# Nanobody variants against ribosomal protein S6 from Methanosarcinaceae

The target, ribosomal protein S6: MGLGSIRIRVVTNRDEILSLEHEEKAVHLAFRPSDRDLFSLVKTCPGIEILQLPASSYEGLSKFIKMFLTSSGIHLVKGDVSGHWHDLNNYFVIPSYVLEKIKELEVQGRTEKEIIEEITNLRKISPDMVLHLLHSSFLTSCPERPGMNNINRF

The starting nanobody, numbered sequentially rather than by an antibody scheme: QVQLQESGGGLVQAGGSLRLSCAASGRTSYITLFAWFRQTPGKEREFVAAIDLKDDSTLYADSVKGRLTISRGNAKNTVSLQMNVLKPDDTAVYYCAAHTRARPYLSLYWGQGTQVTVSS

Predicted structure:
Amino acid sequence: MGLGSIRIRVVTNRDEILSLEHEEKAVHLAFRPSDRDLFSLVKTCPGIEILQLPASSYEGLSKFIKMFLTSSGIHLVKGDVSGHWHDLNNYFVIPSYVLEKIKELEVQGRTEKEIIEEITNLRKISPDMVLHLLHSSFLTSCPERPGMNNINRF
Amino acid sequence: QVQLQESGGGLVQAGGSLRLSCAASGRTSYITLFAWFRQTPGKEREFVAAIDLKDDSTLYADSVKGRLTISRGNAKNTVSLQMNVLKPDDTAVYYCAAHTRARPYLSLYWGQGTQVTVSS
Repeated sequence: MGLGSIRIRVVTNRDEILSLEHEEKAVHLAFRPSDRDLFSLVKTCPGIEILQLPASSYEGLSKFIKMFLTSSGIHLVKGDVSGHWHDLNNYFVIPSYVLEKIKELEVQGRTEKEIIEEITNLRKISPDMVLHLLHSSFLTSCPERPGMNNINRF
Repeated sequence: QVQLQESGGGLVQAGGSLRLSCAASGRTSYITLFAWFRQTPGKEREFVAAIDLKDDSTLYADSVKGRLTISRGNAKNTVSLQMNVLKPDDTAVYYCAAHTRARPYLSLYWGQGTQVTVSS
């Protein structure tokens, strides 16, 4: 994923799982999933990298399902979604300026705690999600300086 | 892609022992985890035990801890479930499951199941 933006598919009930796009990489479940729901999710979206759950649903996960998700390379994140995701075709969006700000603060040598505080004040993104983004490959894509590229118009 | 075959089920008296085995075939290169589940009629499948093949760490359901032991089998791509001090409540169909980490797809595969019946 580049620094454009990150789209998280918001899923509000188990019936939606079977209709998800095969290519979904990030999913938020806005309901308490069963183990069966999570097996179905991984089958439907086998490229999934991030699973976000509200704290209560996260705490209700079985030890086996946590083992299963970890062994799958899926990053389990506690958090909620906000804003007008319904109006965005059921996507919660982390805008590119947020990702760019995370990278900017990291380059400045700010601590993880300082970065989390600043980003969560800037946008309603959970601390766990900020920490995940800070440690993930999402920040390895850096936009080129726009002025130089536009002038050259290769 | 992965086929799983359980064996070792049968009828046993309470207090007895059984050893279940599960053999994986097909595209087994990326199996990272084996698990056992069980199911009684009218109920959902219940987790029993799992083993992570990376470090041999294990996880057990509380109801079976101390009585059942999951381990790698002697043959490649096999897993065993040693079942001791069996109780009538252990009567169920036991399913082997295997998790593969094949890019870009992740899957959990299931066997057909083997019946364990514990008589009083």

All structures and binding outcomes here were predicted by computer, and none was measured.

1. The p.Ala102Thr variant was predicted to bind worse than the starting design, the first incumbent. Ala102, in the binder's CDR3, had no persistent contact with the target, yet with threonine there the nanobody could not be placed reliably. The contacts did not explain this, though a β-branched side chain may have disturbed the loop.

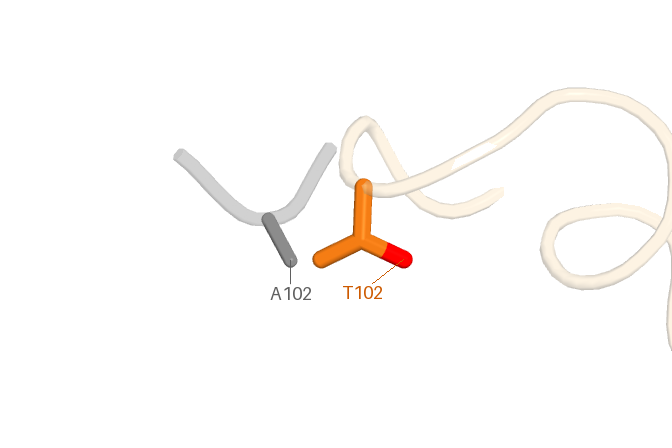
The p.Ala102Thr edit, with no target residue near enough to draw; close-ups show the old side chain in gray, the new one in orange and target residues in blue. Only one of the repeated predictions is pictured each time, with dashes for its possible hydrogen bonds; some don't hold up in repeat predictions, and the text doesn't count them.

2. As I read the prediction, p.Arg103Pro was a non-event for binding. Neither arginine nor proline at this CDR3 position held on to the target. The binder's Arg101 picked up a hydrogen bond to the backbone of target Ser72, with no evident benefit, and the starting design stayed.

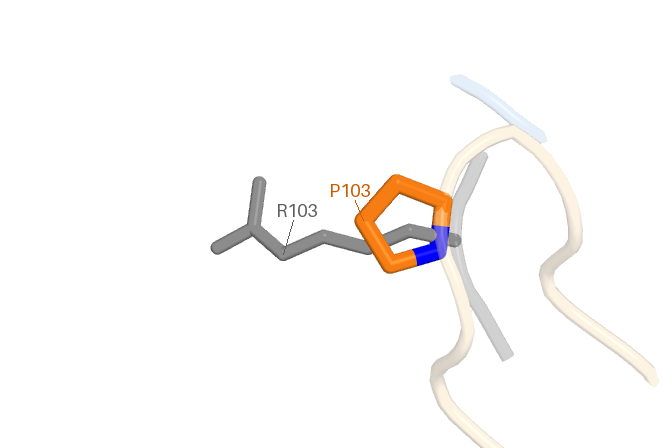
The p.Arg103Pro edit, with no target residue within drawing range.

3. Set against the incumbent, p.Leu106Ile was modelled as a roughly equivalent binder. Leu106, in CDR3, lay against the target's Val42, Ser72 and Ile74. Isoleucine kept these and added packing and a main-chain hydrogen bond with Pro46. Elsewhere, binder Thr32 and His99 gained hydrogen bonds to target Ser71, and binder Glu44 met target Arg36. The extra contacts brought no clear advantage, and leucine stayed.

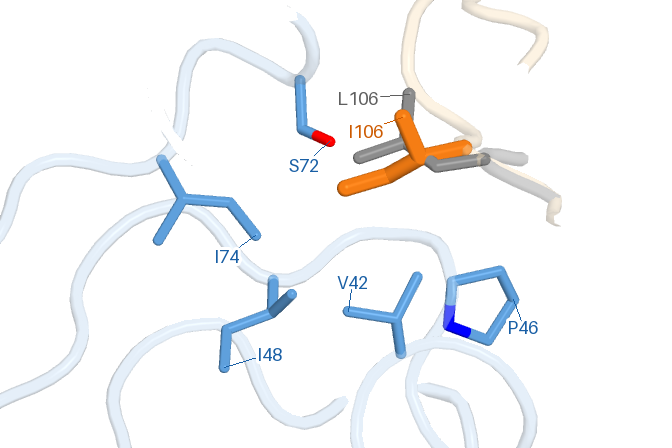
The p.Leu106Ile edit with target Val42, Pro46, Ile48, Ser72 and Ile74.

4. Benchmarked against the incumbent, p.Ile51Ser ranked far lower for predicted binding. Ile51, in CDR2, only grazed target Met67, but the serine variant had no dependable docking position. This isoleucine usually points into a nanobody's core, so I suspect that a small polar replacement undermined its neighbors Ala50 and Asp52, both of which touched Met67.

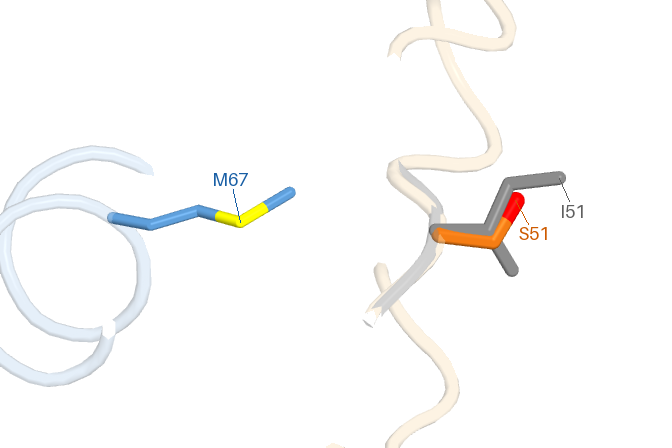
The p.Ile51Ser variant overlaid on the earlier design's pose, with target Met67.

5. The p.Leu106Met variant was predicted to bind better, and it became the incumbent. Methionine kept the target's Val42 and Ser72 and exchanged Ile74 for Pro46. Binder Arg101 gained the hydrogen bond to the Ser72 backbone, while binder Leu108 lost touch with target Phe68. Both the Pro46 contact and the Arg101 bond had appeared before without helping, so neither was a sufficient explanation. Perhaps a flexible, unbranched chain fitted this junction of helix and loop better than leucine or isoleucine.

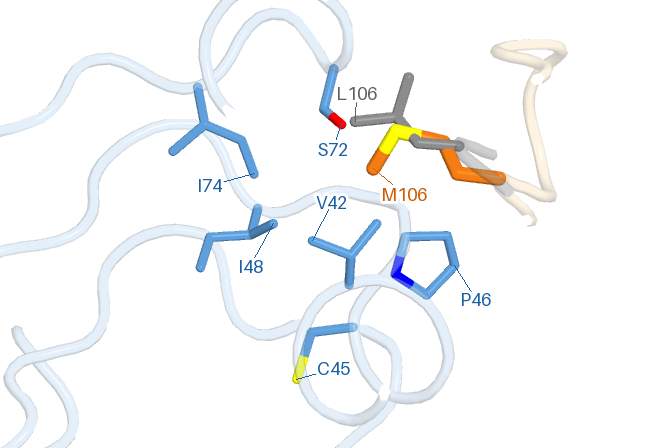
The p.Leu106Met edit with target Val42, Cys45, Pro46, Ile48, Ser72 and Ile74.

6. To my eye, p.Pro104Tyr was a predicted gain for binding, and it was carried forward with Met106. Proline and tyrosine alike only brushed target Pro46 from this CDR3 position, so direct contact did not account for it. Farther off, the binder's Thr32 formed a hydrogen bond to target Ser71. Releasing proline's backbone constraint may have let the nanobody seat itself a little differently.

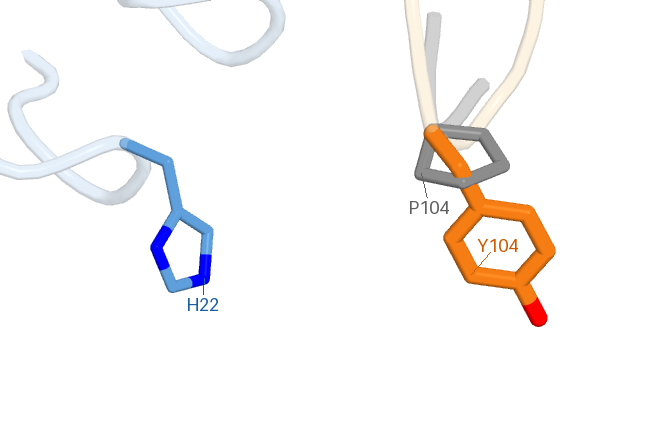
The p.Pro104Tyr edit with target His22.

7. Next to the incumbent, p.Thr32Phe was computed to be a far weaker binder. Thr32, in CDR1, had been hydrogen-bonded to Ser71 on a target helix, and with phenylalanine no convincing complex emerged. The ring could not make that bond and was probably too large for the space.

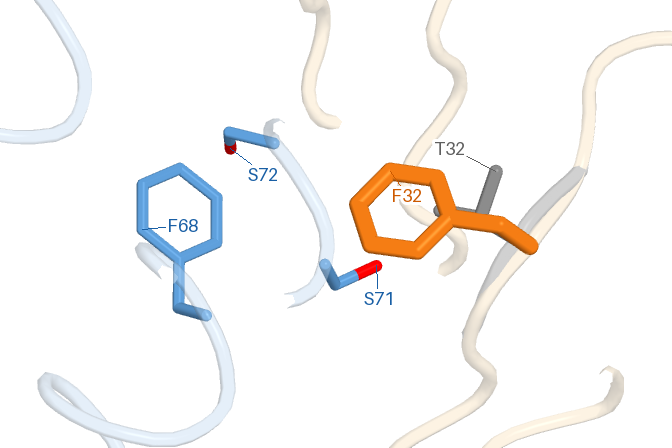
The p.Thr32Phe variant overlaid on the earlier design's pose, with target Phe68, Ser71 and Ser72.

8. The p.Thr32Gln variant ranked far below the incumbent for predicted binding. Glutamine can form hydrogen bonds, but it did not stand in for threonine at target Ser71, and the nanobody's placement became uncertain. Together with the phenylalanine result, this suggested that polarity was not enough and that the side chain also had to be short.

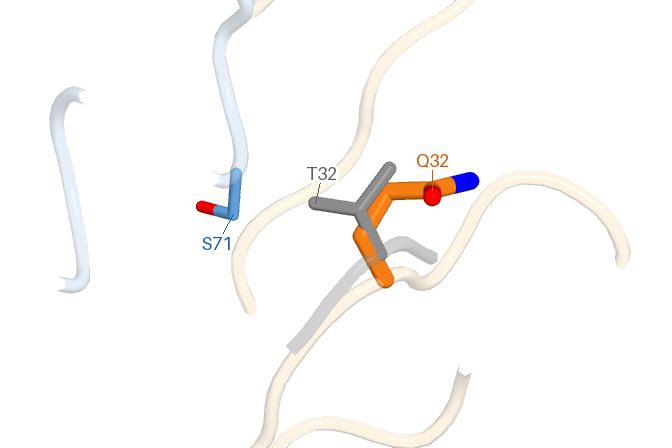
The p.Thr32Gln edit with target Ser71.

9. The p.Arg101Leu variant was expected to bind much worse. Arg101, in CDR3, had rested against target Ser72 and hydrogen-bonded to its backbone; the leucine variant found no reliable binding mode. Ser72 lies at the end of a helix, where exposed carbonyls welcome a positively charged donor, and leucine presumably had nothing to offer them.

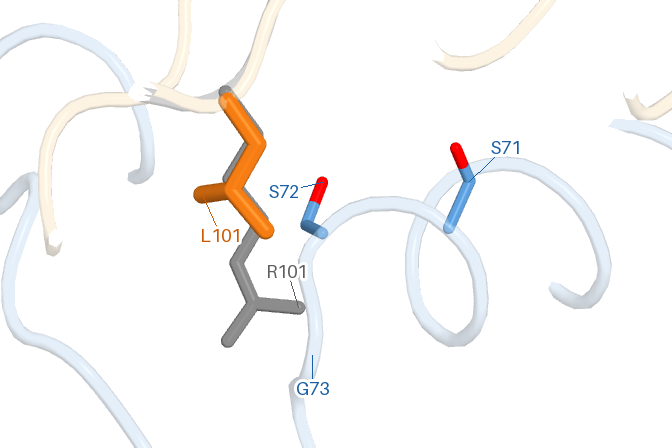
The p.Arg101Leu variant overlaid on the earlier design's pose, with target Ser71, Ser72 and Gly73.

10. The way I see it, p.Ala50Gly was a large predicted loss for binding. The methyl group of Ala50, in CDR2, sat against the target's Phe64 and Met67, whereas glycine only skimmed Met67. Binder Thr32 and His99 both let go of target Ser71. A new salt bridge from binder Asp62 to target Lys63 and a hydrogen bond from Arg101 to the target's Pro46 backbone did not compensate. Removing the methyl probably left a gap in the hydrophobic center of the interface.

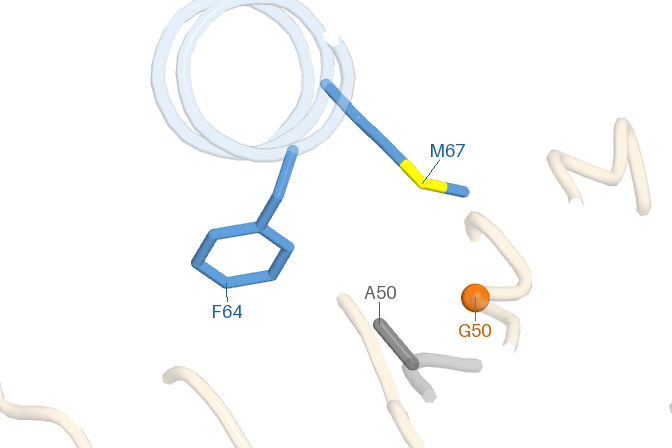
The p.Ala50Gly edit with target Phe64 and Met67.

11. Set against the incumbent, p.Ala35Leu was modelled as a much weaker binder. Ala35, at the end of CDR1, contacted target Phe64, as did the binder's Leu33, Phe37, Phe47, Ala50 and Leu59. With leucine there, the complex could not be modelled with confidence. I inferred that the small alanine left room for the target's ring and that leucine filled the cradle it needed.

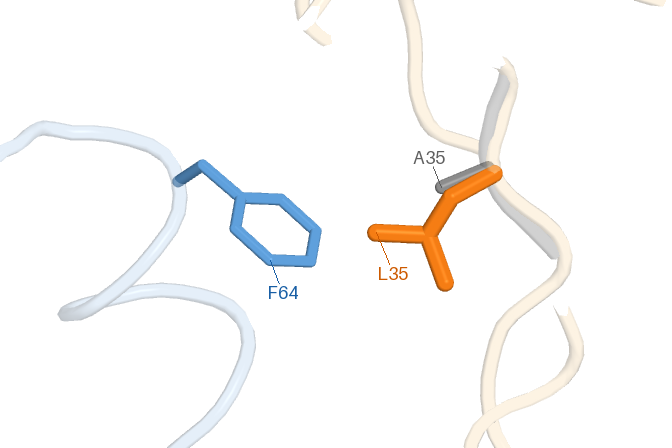
The p.Ala35Leu variant overlaid on the earlier design's pose, with target Phe64.

12. Benchmarked against the incumbent, p.His99Tyr ranked far lower for computed binding. His99, in CDR3, lay against the target's Phe68 and Ser71 and hydrogen-bonded to Ser72. Tyrosine kept Phe68 and a bond to Ser72 but gave up Ser71. Binder Thr32 also lost its bond to Ser71, and binder Met106 came away from Ser72. In exchange, binder Asp52 reached Ser71, and Arg101 bonded to the backbones of target Pro46 and Ile48. The longer aromatic side chain seemed to have pushed its neighbors into a less favorable arrangement.

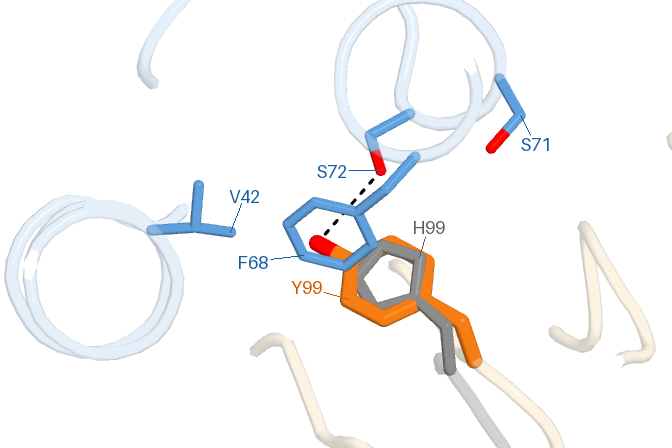
The p.His99Tyr edit with target Val42, Phe68, Ser71 and Ser72.

13. The p.Leu108Thr variant was predicted to bind far worse. Leu108, late in CDR3, leaned on Phe39 in a target helix, and with threonine the docking became unreliable. Being shorter and partly polar, threonine probably covered that ring poorly.

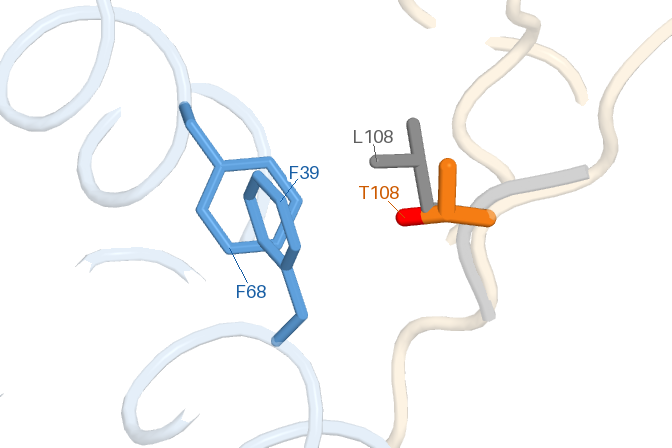
The p.Leu108Thr variant overlaid on the earlier design's pose, with target Phe39 and Phe68.

14. On the prediction, I took p.Leu108Asp to be a heavy loss for binding. Leucine's contact with target Phe39 again gave way to an uncertain complex. Aspartate is branched much like leucine, but burying a carboxylate against an aromatic ring would be costly.

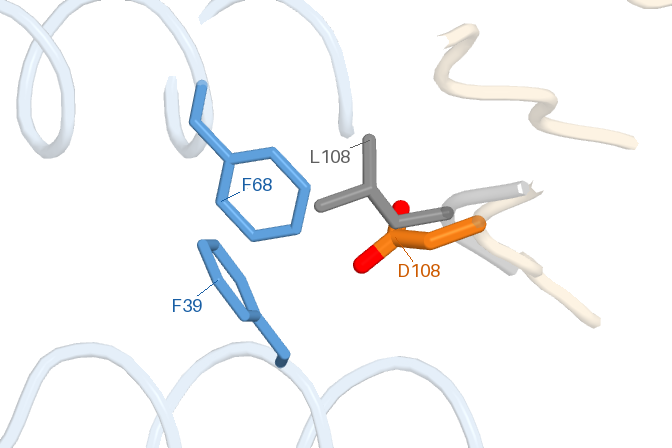
The p.Leu108Asp variant overlaid on the earlier design's pose, with target Phe39 and Phe68.

15. Compared with the incumbent, p.Leu108Arg was expected to be a far weaker binder. Arginine can stack on aromatic rings, yet replacing the leucine beside target Phe39 with it left no credible binding mode. With a neutral polar residue and both charges disfavored, the simplest reading was that this spot needed a hydrophobic side chain.

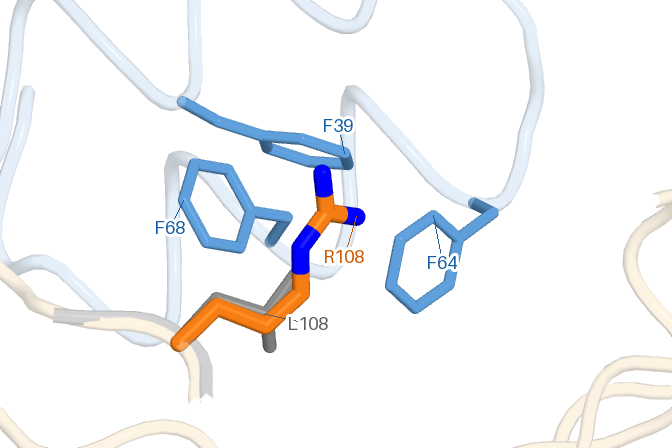
The p.Leu108Arg variant overlaid on the earlier design's pose, with target Phe39, Phe64 and Phe68.

16. The p.Tyr105Phe variant ranked about level with the incumbent for predicted binding. Either ring at this CDR3 position made only glancing contact with target Pro46, although binder Tyr104 gained a backbone hydrogen bond to target His22. The hydroxyl appeared dispensable, but removing it offered nothing, and Tyr105 stayed.

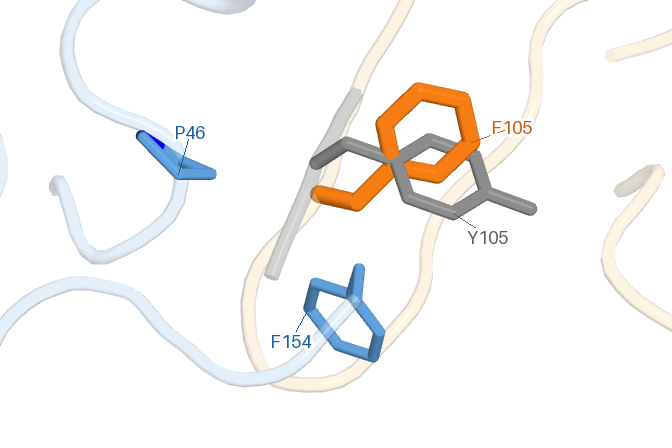
The p.Tyr105Phe edit with target Pro46 and Phe154.

17. The p.Ser57Lys variant was predicted to bind better, and it took over as the incumbent, keeping Tyr104 and Met106. Serine and lysine each only grazed target Met67 from this CDR2 position, and nothing changed elsewhere in the contacts. They therefore left the gain unexplained.

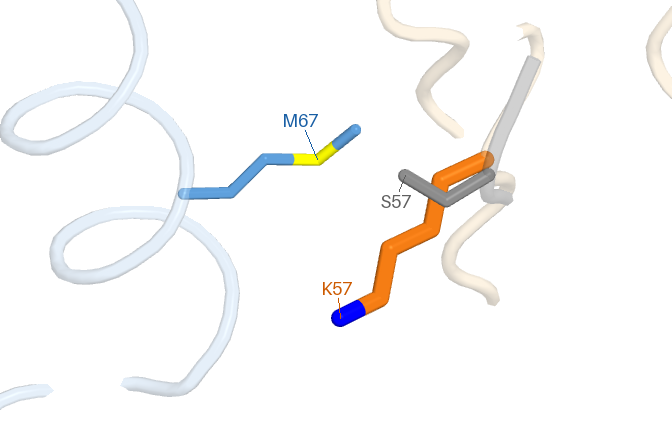
The p.Ser57Lys edit with target Met67.

18. As I read it, p.Thr32Phe, now made alongside Lys57, was again a large predicted loss for binding. This time the nanobody docked in a shifted position, with the ring against the target's Phe68, Ser71, Ser72 and Phe154 in place of threonine's hydrogen bond to Ser71. Binder Leu33 gained target Phe68, Asp52 bonded to Ser71, and Arg101 bonded to the Pro46 backbone. However, binder His99 lost both its Ser71 contact and its bond to Ser72, and Met106 left Pro46. The ring apparently made room for itself by displacing more useful interactions, and Thr32 stayed.

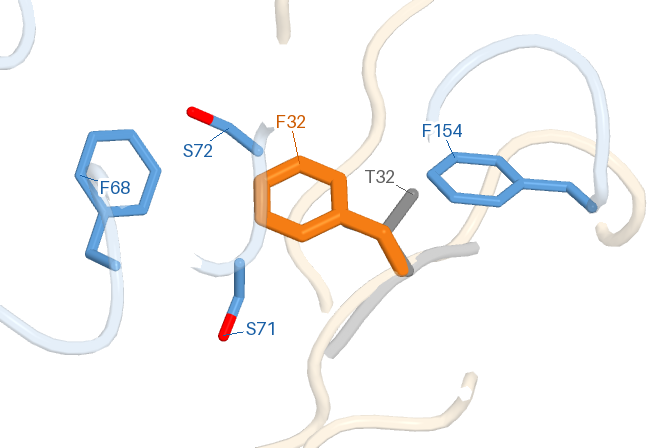
The p.Thr32Phe edit, with the old binder overlaid on the new pose and target Phe68, Ser71, Ser72 and Phe154 drawn.

The best design overall was that of variant 17, carrying p.Ser57Lys, p.Pro104Tyr and p.Leu106Met. It ranked far above the start for predicted binding, and its interface was modelled with confidence.

Its sequence: QVQLQESGGGLVQAGGSLRLSCAASGRTSYITLFAWFRQTPGKEREFVAAIDLKDDKTLYADSVKGRLTISRGNAKNTVSLQMNVLKPDDTAVYYCAAHTRARYYMSLYWGQGTQVTVSS

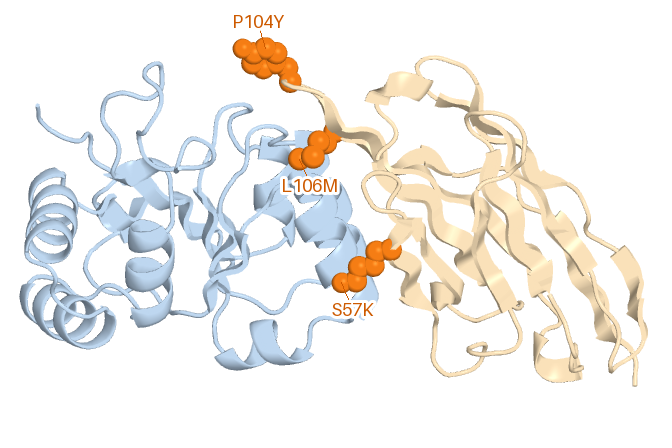
The whole final complex, with the target in pale blue, the binder in pale orange and the side chains that differ from the start as orange spheres.

The predictions favored a close-fitting hydrophobic cradle for the target's Phe64 and neighboring Met67, built from the binder's Leu33, Ala35, Phe37, Phe47, Ala50 and Leu59. Alanine was preferred to leucine at 35 and to glycine at 50, with Ile51 retained, probably as support. At the target's Ser71 and Ser72, they favored hydrogen-bonding side chains of the appropriate reach: a short threonine at binder position 32, histidine at 99 and arginine at 101. Target Phe39 called for a hydrophobic partner, supplied by binder Leu108 together with framework Trp110, and the patch around target Val42 and Pro46 suited a flexible methionine at 106.

At the margins, the predictions preferred Lys57 and Tyr104 in the binder for reasons the contacts did not reveal, and tolerated proline at 103 and phenylalanine at 105. They argued against added bulk at 32, 35 or 99, polar or charged residues at 108, leucine at 101, serine at 51 and threonine at 102. New contacts elsewhere did not rescue any variant that disturbed the fit around the target's Phe64, Ser71 and Ser72.